# Mutating a nanobody against ribosomal protein uL10

The target was large ribosomal subunit protein uL10 from a bacterium of the Parcubacteria group, or possibly one domain of it. The binding site combined hydrophobic side chains from helices, a strand and a loop with several charged and polar residues. All structures and binding effects described here were computed, and none was measured.

Target sequence: MPLTKEKKQEIVKDLDEKIKKQKAMIFVNFKGLKMDEISKLRSELRKSDAGFTVFKKTLMNIAFKNNQIDVDAKELKEEVGVVFGFSDPISPAKIAYNFSKDNPNLKIVSGFMDGSVISEEQVLELAKLPSREELLGKLVGTIQAPISGFVAVLEGNIKGLIYTLKQVKS

Starting nanobody: DVQLVESGGGVVQPGGSLRLSCVASGYTYFFLEAGWYRQAPGKEREKVAHIFFNGTTTYADSAKGRFTISRDESKNTVYLQMNSLRPEDTAAYYCRALEYVDYEAYWGQGTLVTVSS

The two are predicted to dock like this:
Amino acid sequence: MPLTKEKKQEIVKDLDEKIKKQKAMIFVNFKGLKMDEISKLRSELRKSDAGFTVFKKTLMNIAFKNNQIDVDAKELKEEVGVVFGFSDPISPAKIAYNFSKDNPNLKIVSGFMDGSVISEEQVLELAKLPSREELLGKLVGTIQAPISGFVAVLEGNIKGLIYTLKQVKS
Amino acid sequence: DVQLVESGGGVVQPGGSLRLSCVASGYTYFFLEAGWYRQAPGKEREKVAHIFFNGTTTYADSAKGRFTISRDESKNTVYLQMNSLRPEDTAAYYCRALEYVDYEAYWGQGTLVTVSS
């Protein structure tokens, strides 16, 4: 049964709202993914202020045009899976990547971060970065500064620590 | 806090070249993305070029083949090499960067580029 114009408008409005709030979107092909697997993905994403939603490509394209996003639709199927991250751009990429390793029917296609479309390869590299929470956990275990200086040290030393780790890993 | 300071703007004849620099300070990590935007008087700001943290670059159609974005991590600097400049490249050029830890974008104050005969 075809969707009504009113229902299509609701879907586009919902997607417009998600696009405005997101910090990243990861576009995936989910053909063959079972409902219990989708439920597990959603549960993991919920822990990180993230979500998974499926859209018809034509409706998604309308919402993307409304927000000036140009995604290469040739690699996308008629229905598109989108992993939204609302608090940070790294967690949604990590969760999607880790899920894809255990569930080969979920395939990362591309992403969107900071107003730009990013490739599958860029999503995978984003997924390998430590999250802020992971960095704070490691740094707090080694810092012995007074509490008043702790906030300034975290901002300063976390930035320096990330830079040092990047140089070692590159 | 994070500060981005652009330099290298100026007046140049058509066909000339300029190199813009964006020196970052107050950040301690790296940027997930950094790039250059421009805004001519009475026009909307438009993306010119950006560089992803892994070094991958992307350009607006108006910049392809003439402009090159690059990064020197040892100097905390992002560059925009602008060649074959045209009068329509006249604009204020702004540096923008997305900081890795706070996930916030920061803007520089801009540097003026004027291309006139």

Residues are numbered sequentially along each chain, not by an antibody scheme. In the starting model, the binder's loops CDR1 and CDR2 lay against target residues including M113, E125, L129 and I162, while CDR3 reached I90, D114 and L135. Each step mutated the best design so far, called the parent, and was compared with it. Mutations always refer to the binder.

## Aromatic residues of the binding loops

F52Y, in CDR2, appeared strongly detrimental to predicted binding. The parent's F52 rested against target M113, I118 and Q122, whereas the variant could not be placed on the target with confidence. Tyrosine adds only a hydroxyl, so this largely nonpolar spot may have lacked room or a hydrogen-bonding partner for it. The starting design remained the parent.

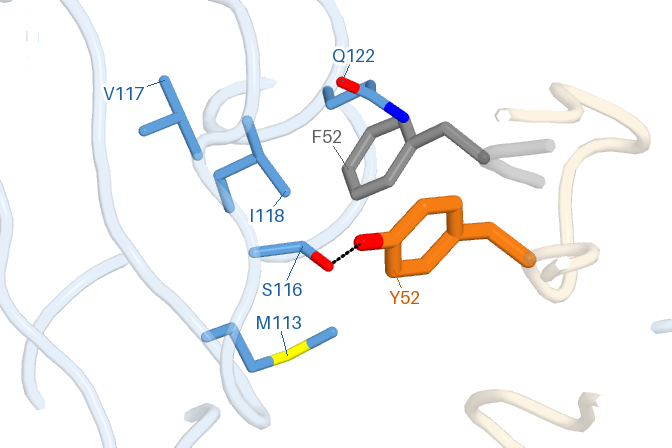
F52Y near target M113, I118 and Q122, with the old side chain in gray, the new one in orange and target residues in blue. Here and below, any dashes link polar atoms that lie close in one sampled model; the text counts only contacts that most of the models share.

Under the Y103K variant, in CDR3, interaction with the target was predicted to be strongly disfavoured. Y103 had lain against target D88 and P89 and hydrogen-bonded to the backbone of R132. The lysine variant gave no reliable pose and was dropped. Although lysine could in principle pair with D88, a flexible, charged chain was probably a poor substitute for a flat ring against proline.

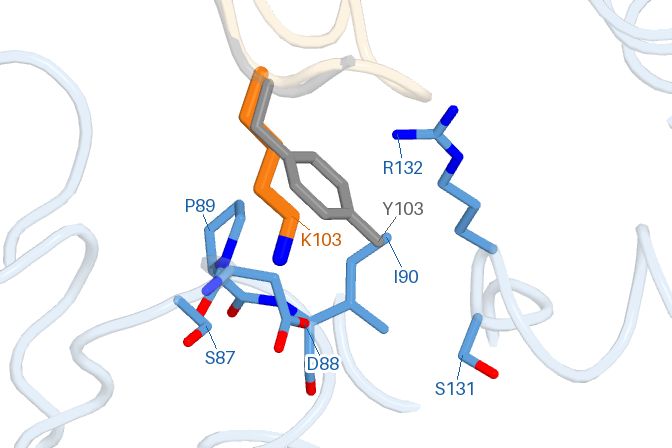
Y103K, overlaid on the earlier design's pose, near target D88, P89 and R132.

Against the target, the CDR2 variant F53D performed far worse than the parent in the predictions. F53 had covered target E125, L126 and L129, and with aspartate no dependable binding arrangement emerged. The mutation, which was discarded, plausibly both uncovered the leucines and brought a negative charge close to E125.

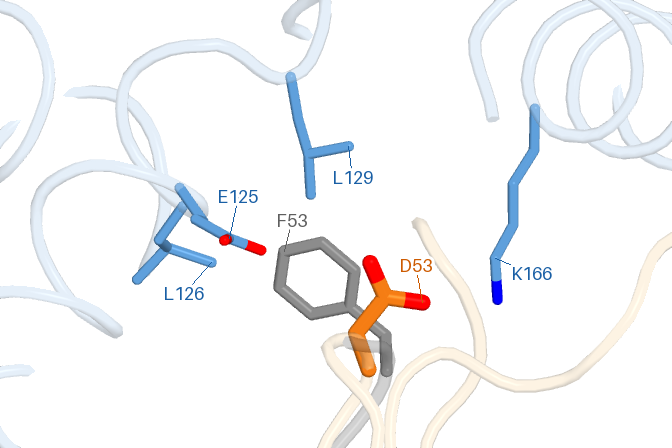
F53D, overlaid on the earlier design's pose, near target E125, L126 and L129.

Y29L, in CDR1, appeared detrimental to modelled binding and was not kept. Y29 had leaned on target I162, but leucine made no consistent contact, and binder T56 also lost its contact with target Q122. Hydrophobicity alone seemed insufficient here, perhaps because the shorter side chain could not reach as far.

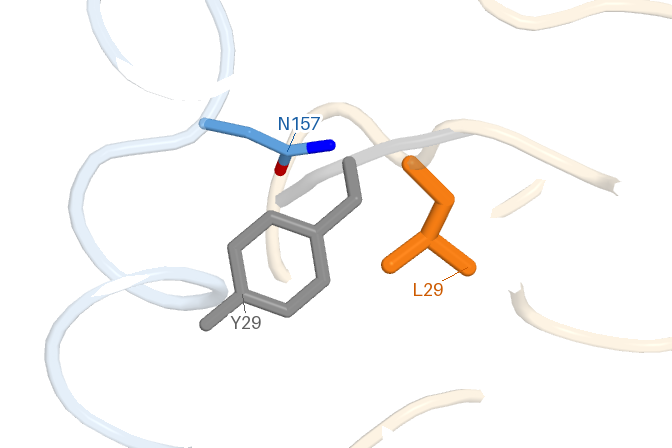
Y29L near target N157, with the old binder overlaid on the new pose.

With Y27F in CDR1 and F53G in CDR2 together, interaction was expected to be strongly disfavoured. Y27 had only grazed target K159, while F53 had covered E125, L126 and L129. The double variant had no trustworthy pose and was rejected. Removal of the F53 ring was the likelier cause, given the result with aspartate, but Y27F was never tested alone.

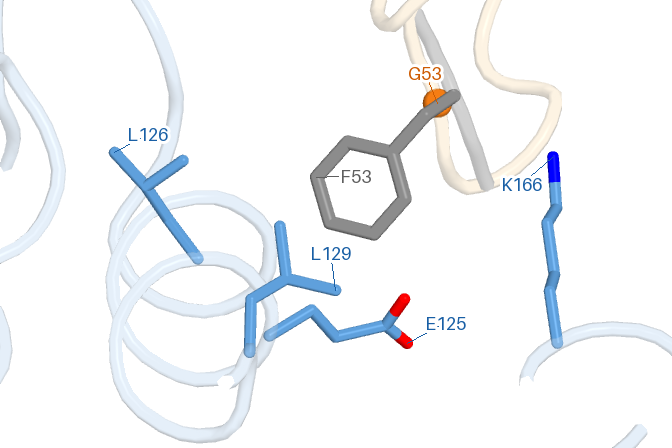
F53G, overlaid on the earlier design's pose, near target E125, L126 and L129.

## The middle of CDR3

The V101L variant performed about on par with the parent in the computed comparison. Valine had packed against target I162, whereas leucine only brushed R132 and L135, and binder Y103 gained packing against R132. The loss and gain may have offset each other, and the parent kept its valine.

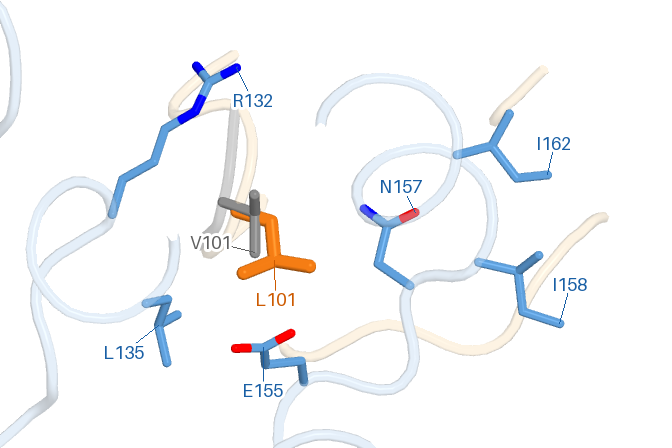
V101L near target R132, L135 and I162.

D102P appeared beneficial to predicted binding, and the variant became the parent. D102 had made only glancing contact with target R132, and proline had no consistent contact of its own, but the binder shifted on the target. Binder Y29 and V101 gained contact with L135, and F52 with L126. In exchange, F52 left I118, L98 left M113 and Y103 left D88. Because proline restricts the backbone, the benefit may have come from shaping CDR3 so that other residues met the target's leucines.

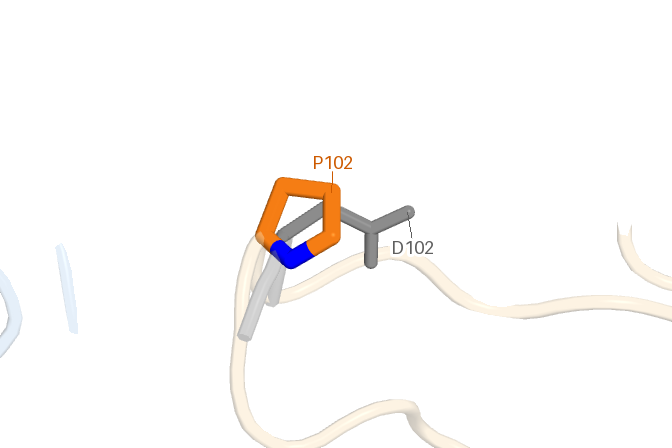
D102P with the old binder overlaid on the new pose and no target residue close enough to be drawn.

## CDR1 and CDR2 against the hydrophobic surface

Under the Y29N variant, interaction was predicted to be strongly disfavoured. Y29 now packed against target L135, whereas asparagine merely skimmed N157 and K159. The pose moved, and although binder F30 gained contact with I158, V101 lost L135. A small polar side chain seemed unable to replace the ring on this nonpolar surface, and tyrosine was retained.

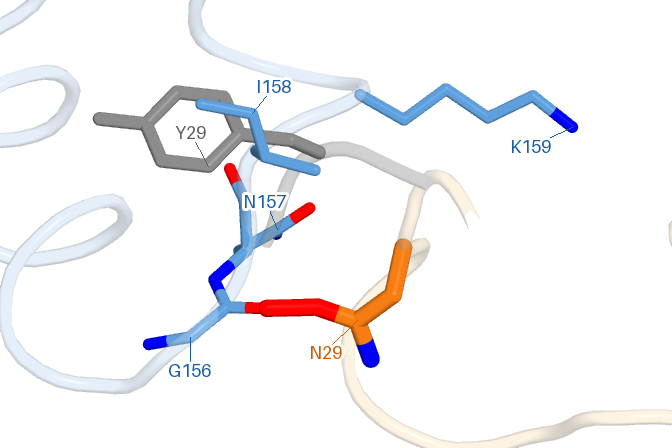
Y29N near target N157, I158 and K159, with the old binder overlaid on the new pose.

The CDR1 variant L32V performed far worse than the parent in the predictions and was set aside. L32 had lightly touched target P89, I90, M113, L126 and L129. Valine packed against M113, while binder V101 lost its contact with L135. These changes did not readily explain so large a decline, although leucine may have filled the space among those residues better than the shorter, β-branched valine.

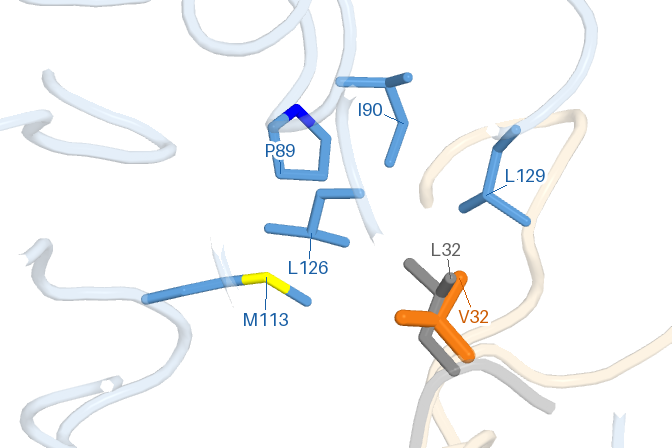
L32V near target P89, I90, M113, L126 and L129.

F52L appeared strongly detrimental to computed binding and was not carried forward. F52 had spanned target M113, Q122 and L126, but leucine kept only Q122, losing the hydrophobic partners. Together with F52Y, this suggested a position that needed both the breadth of a ring and an entirely nonpolar edge.

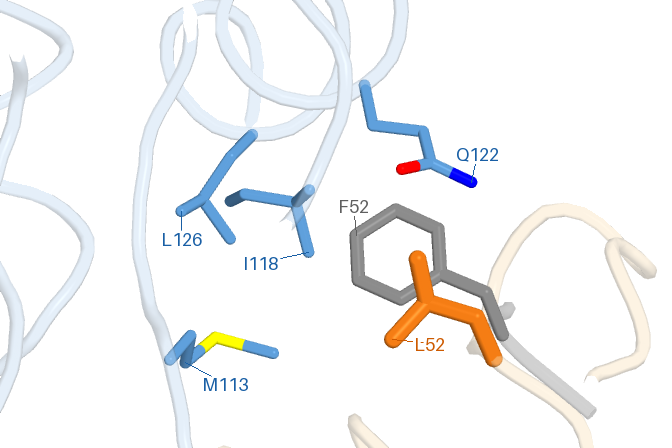
F52L near target M113, Q122 and L126.

## Around target D114

With E33Q in CDR1 and Y103F in CDR3 combined, interaction was predicted to be favoured, and this variant became the parent. E33 had pressed against target D114, putting like charges together, whereas neutral glutamine only brushed M113, D114 and S116. Y103 had by now been hydrogen-bonded to the backbone of target K23. Phenylalanine gave up that bond but kept the packing against K23 and P89.

The pose also shifted, bringing binder L32 and L98 onto M113 and letting H50 hydrogen-bond to S116. Relief of charge repulsion was a plausible explanation, and the hydroxyl at position 103 seemed dispensable in this combination, but neither mutation could be credited separately.

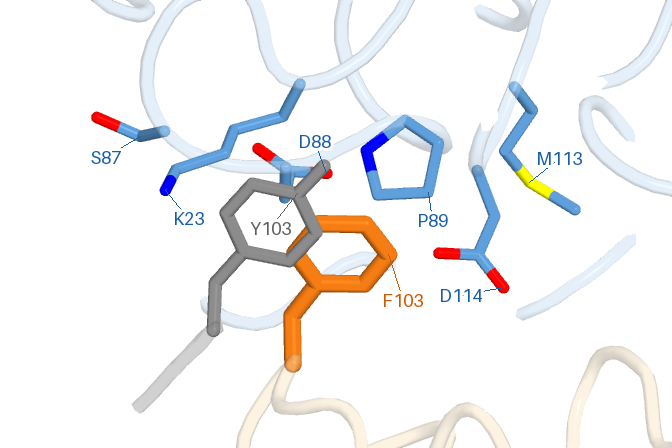
Y103F near target K23, D88 and P89.

The variant carrying F52N in CDR2 and R96K in CDR3 performed far worse than the parent in the modelling and was discarded. Where F52 had packed against target M113, Q122 and L126, asparagine only grazed I118 and Q122. Lysine preserved the salt bridge that R96 had made with D114. Binder N54 gained a hydrogen bond to E125, but F30 lost L129 and V101 lost L135. The earlier results at position 52 pointed to the missing ring, though a cost from R96K could not be excluded.

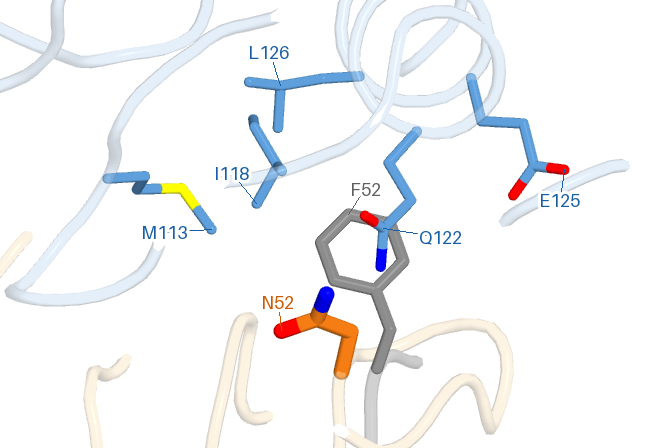
F52N near target M113, I118, Q122 and L126.

R96S appeared detrimental to predicted binding, so arginine was kept. The salt bridge to target D114 disappeared, and serine made no lasting contact. In the shifted pose, binder Q33 hydrogen-bonded to the backbone of D114, and F103 exchanged K23 for I90 and R132. These new contacts apparently did not make up for the loss of a long, positive side chain opposite the aspartate.

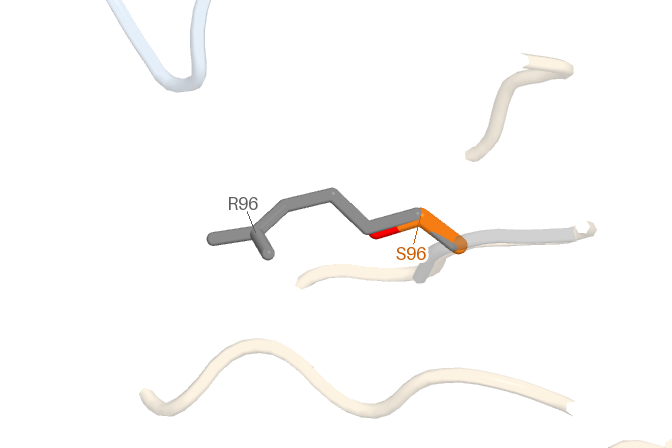
R96S with the old binder overlaid on the new pose and no target residue close enough to be drawn.

## The target helices bearing E125, L135 and I162

Under the F53W variant, interaction was expected to be disfavoured. Tryptophan covered target E125, L126 and L129 just as phenylalanine had, but the binder moved. Its Q33 gained hydrogen bonds to D114, F52 traded L126 for S116, and framework residue K47 lost its hydrogen bond to S116. The larger ring may have fitted only by displacing its neighbours, and it was not adopted.

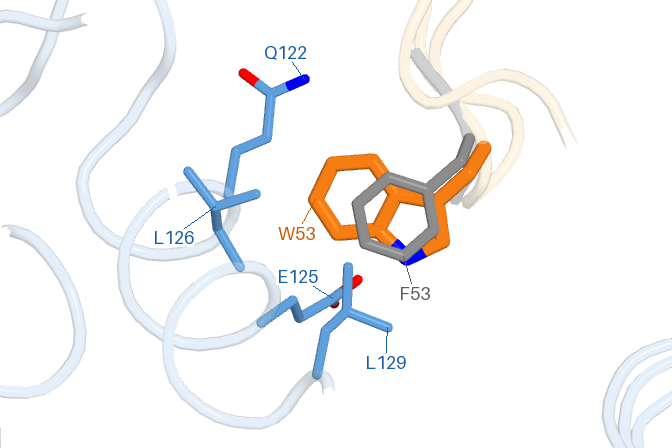
F53W near target E125, L126 and L129, with the old binder overlaid on the new pose.

The Y29F variant performed worse than the parent in the predictions and was dropped. Y29 had rested on target L135, whereas phenylalanine lay against I162 and K166, with its backbone hydrogen-bonded to K166. Binder V101 also lost L135. The tyrosine hydroxyl had no identified partner, so why removing it relocated the ring was unclear.

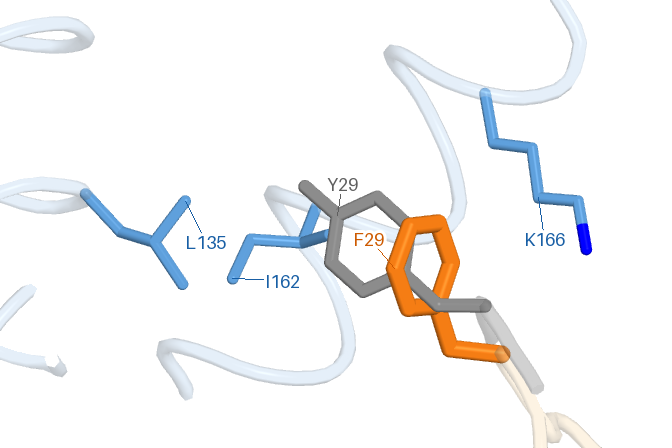
Y29F near target L135, I162 and K166.

N54T, in CDR2, appeared beneficial to modelled binding and was carried into the parent. Asparagine had simply packed against target E125, while threonine both packed against it and formed a hydrogen bond. The pose adjusted, bringing binder Y29 onto I158 and F30 onto I158 and I162. A short hydroxyl-bearing side chain suits a carboxylate, and the extra hydrophobic packing in CDR1 may also have contributed.

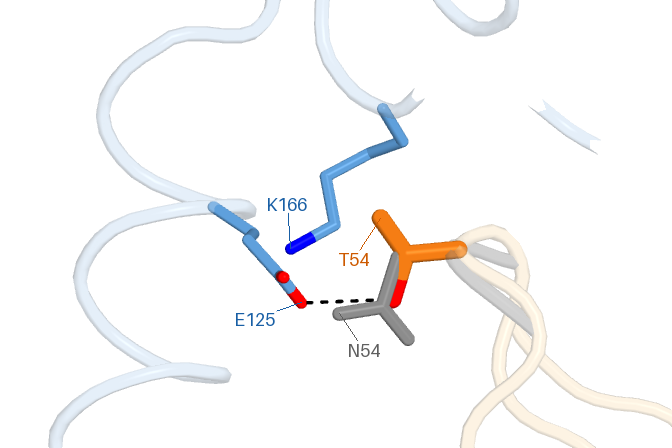
N54T near target E125 and K166, with the old binder overlaid on the new pose.

Under the CDR3 variant Y100I, interaction was predicted to be strongly disfavoured, and tyrosine stayed. Y100 had nestled among target I90, L129, P130, L135 and I158 and hydrogen-bonded to the backbone of P130. Isoleucine retained only I90 and L135, while binder F53 lost I162 and T56 lost Q122. Tyrosine probably suited this pocket by supplying both a broad ring and a polar tip.

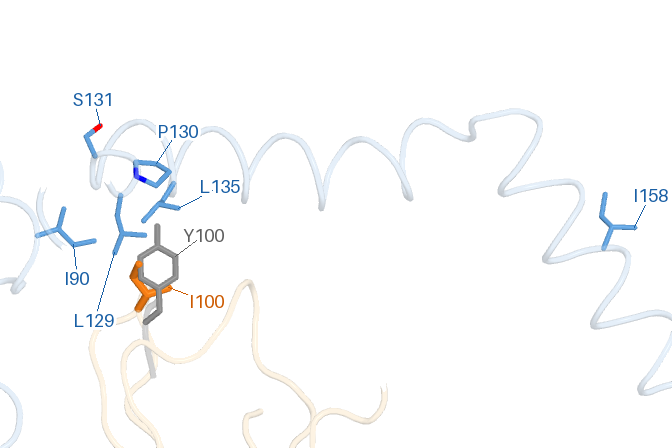
Y100I near target I90, L129, P130, L135 and I158.

The variant combining F30R in CDR1 with T56D in CDR2 performed far worse than the parent in the predictions and was rejected. F30 had packed against target L129, I158 and I162, but arginine found no stable contact. Aspartate kept the packing of T56 against Q122 and added a hydrogen bond. As the pose shifted, binder Q33 gained a hydrogen bond to D114 and F52 reached I118, but Y29 lost I158, F53 lost I162 and T54 lost its hydrogen bond to E125. Replacing a ring on a hydrophobic patch with a charge was the more likely cause, although the mutations were not separated.

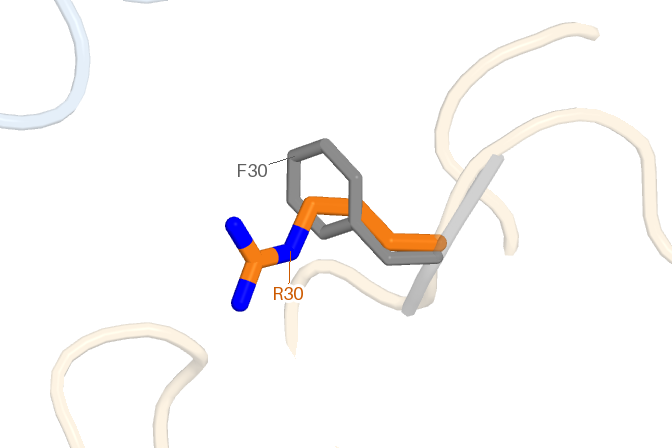
F30R with the old binder overlaid on the new pose and no target residue close enough to be drawn.

## The resulting interface

The best design carried E33Q, N54T, D102P and Y103F. It was predicted to bind far better than the starting nanobody, and its interface was modelled with confidence.

Best design: DVQLVESGGGVVQPGGSLRLSCVASGYTYFFLQAGWYRQAPGKEREKVAHIFFTGTTTYADSAKGRFTISRDESKNTVYLQMNSLRPEDTAAYYCRALEYVPFEAYWGQGTLVTVSS

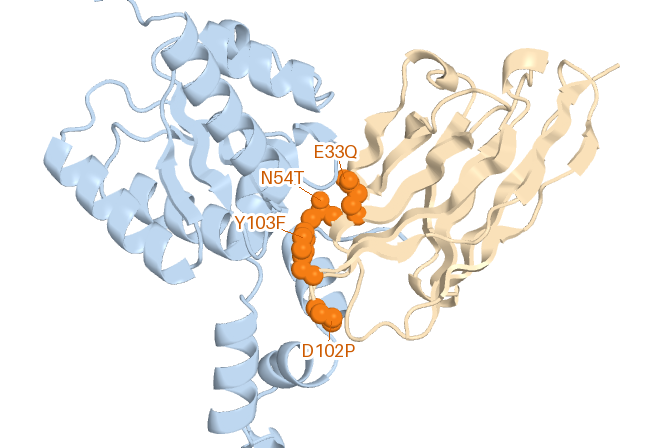
The whole final complex, with the target in pale blue, the binder in pale orange and side chains that differ from the start as orange spheres.

The predictions favoured a binder that covered the target's hydrophobic surface with closely fitted aromatic side chains. Binder F52 lay on target M113 and L126, F53 on E125, L129 and I162, and Y29 on L135 and I158. Y100 filled the pocket around I90, L129 and L135 while bonding to the P130 backbone. A ring also seemed preferred at position 103, against P89, and at position 30, against L129, I158 and I162, though the latter evidence came from a double mutation. Leucine was preferred to valine at position 32 beside M113, while position 101 tolerated either.

Among the polar contacts, the predictions favoured a positive side chain at binder position 96 opposite target D114 and a threonine at 54 to hydrogen-bond with E125. A neutral residue at 33 was probably helpful, and proline at 102 seemed to act through loop shape. They argued against placing acidic residues beside D114 or E125, and against replacing the interface rings with small or charged side chains. Even the conservative changes F52Y, F53W and Y29F were predicted to weaken binding, so the models favoured a particular ring at each of these positions.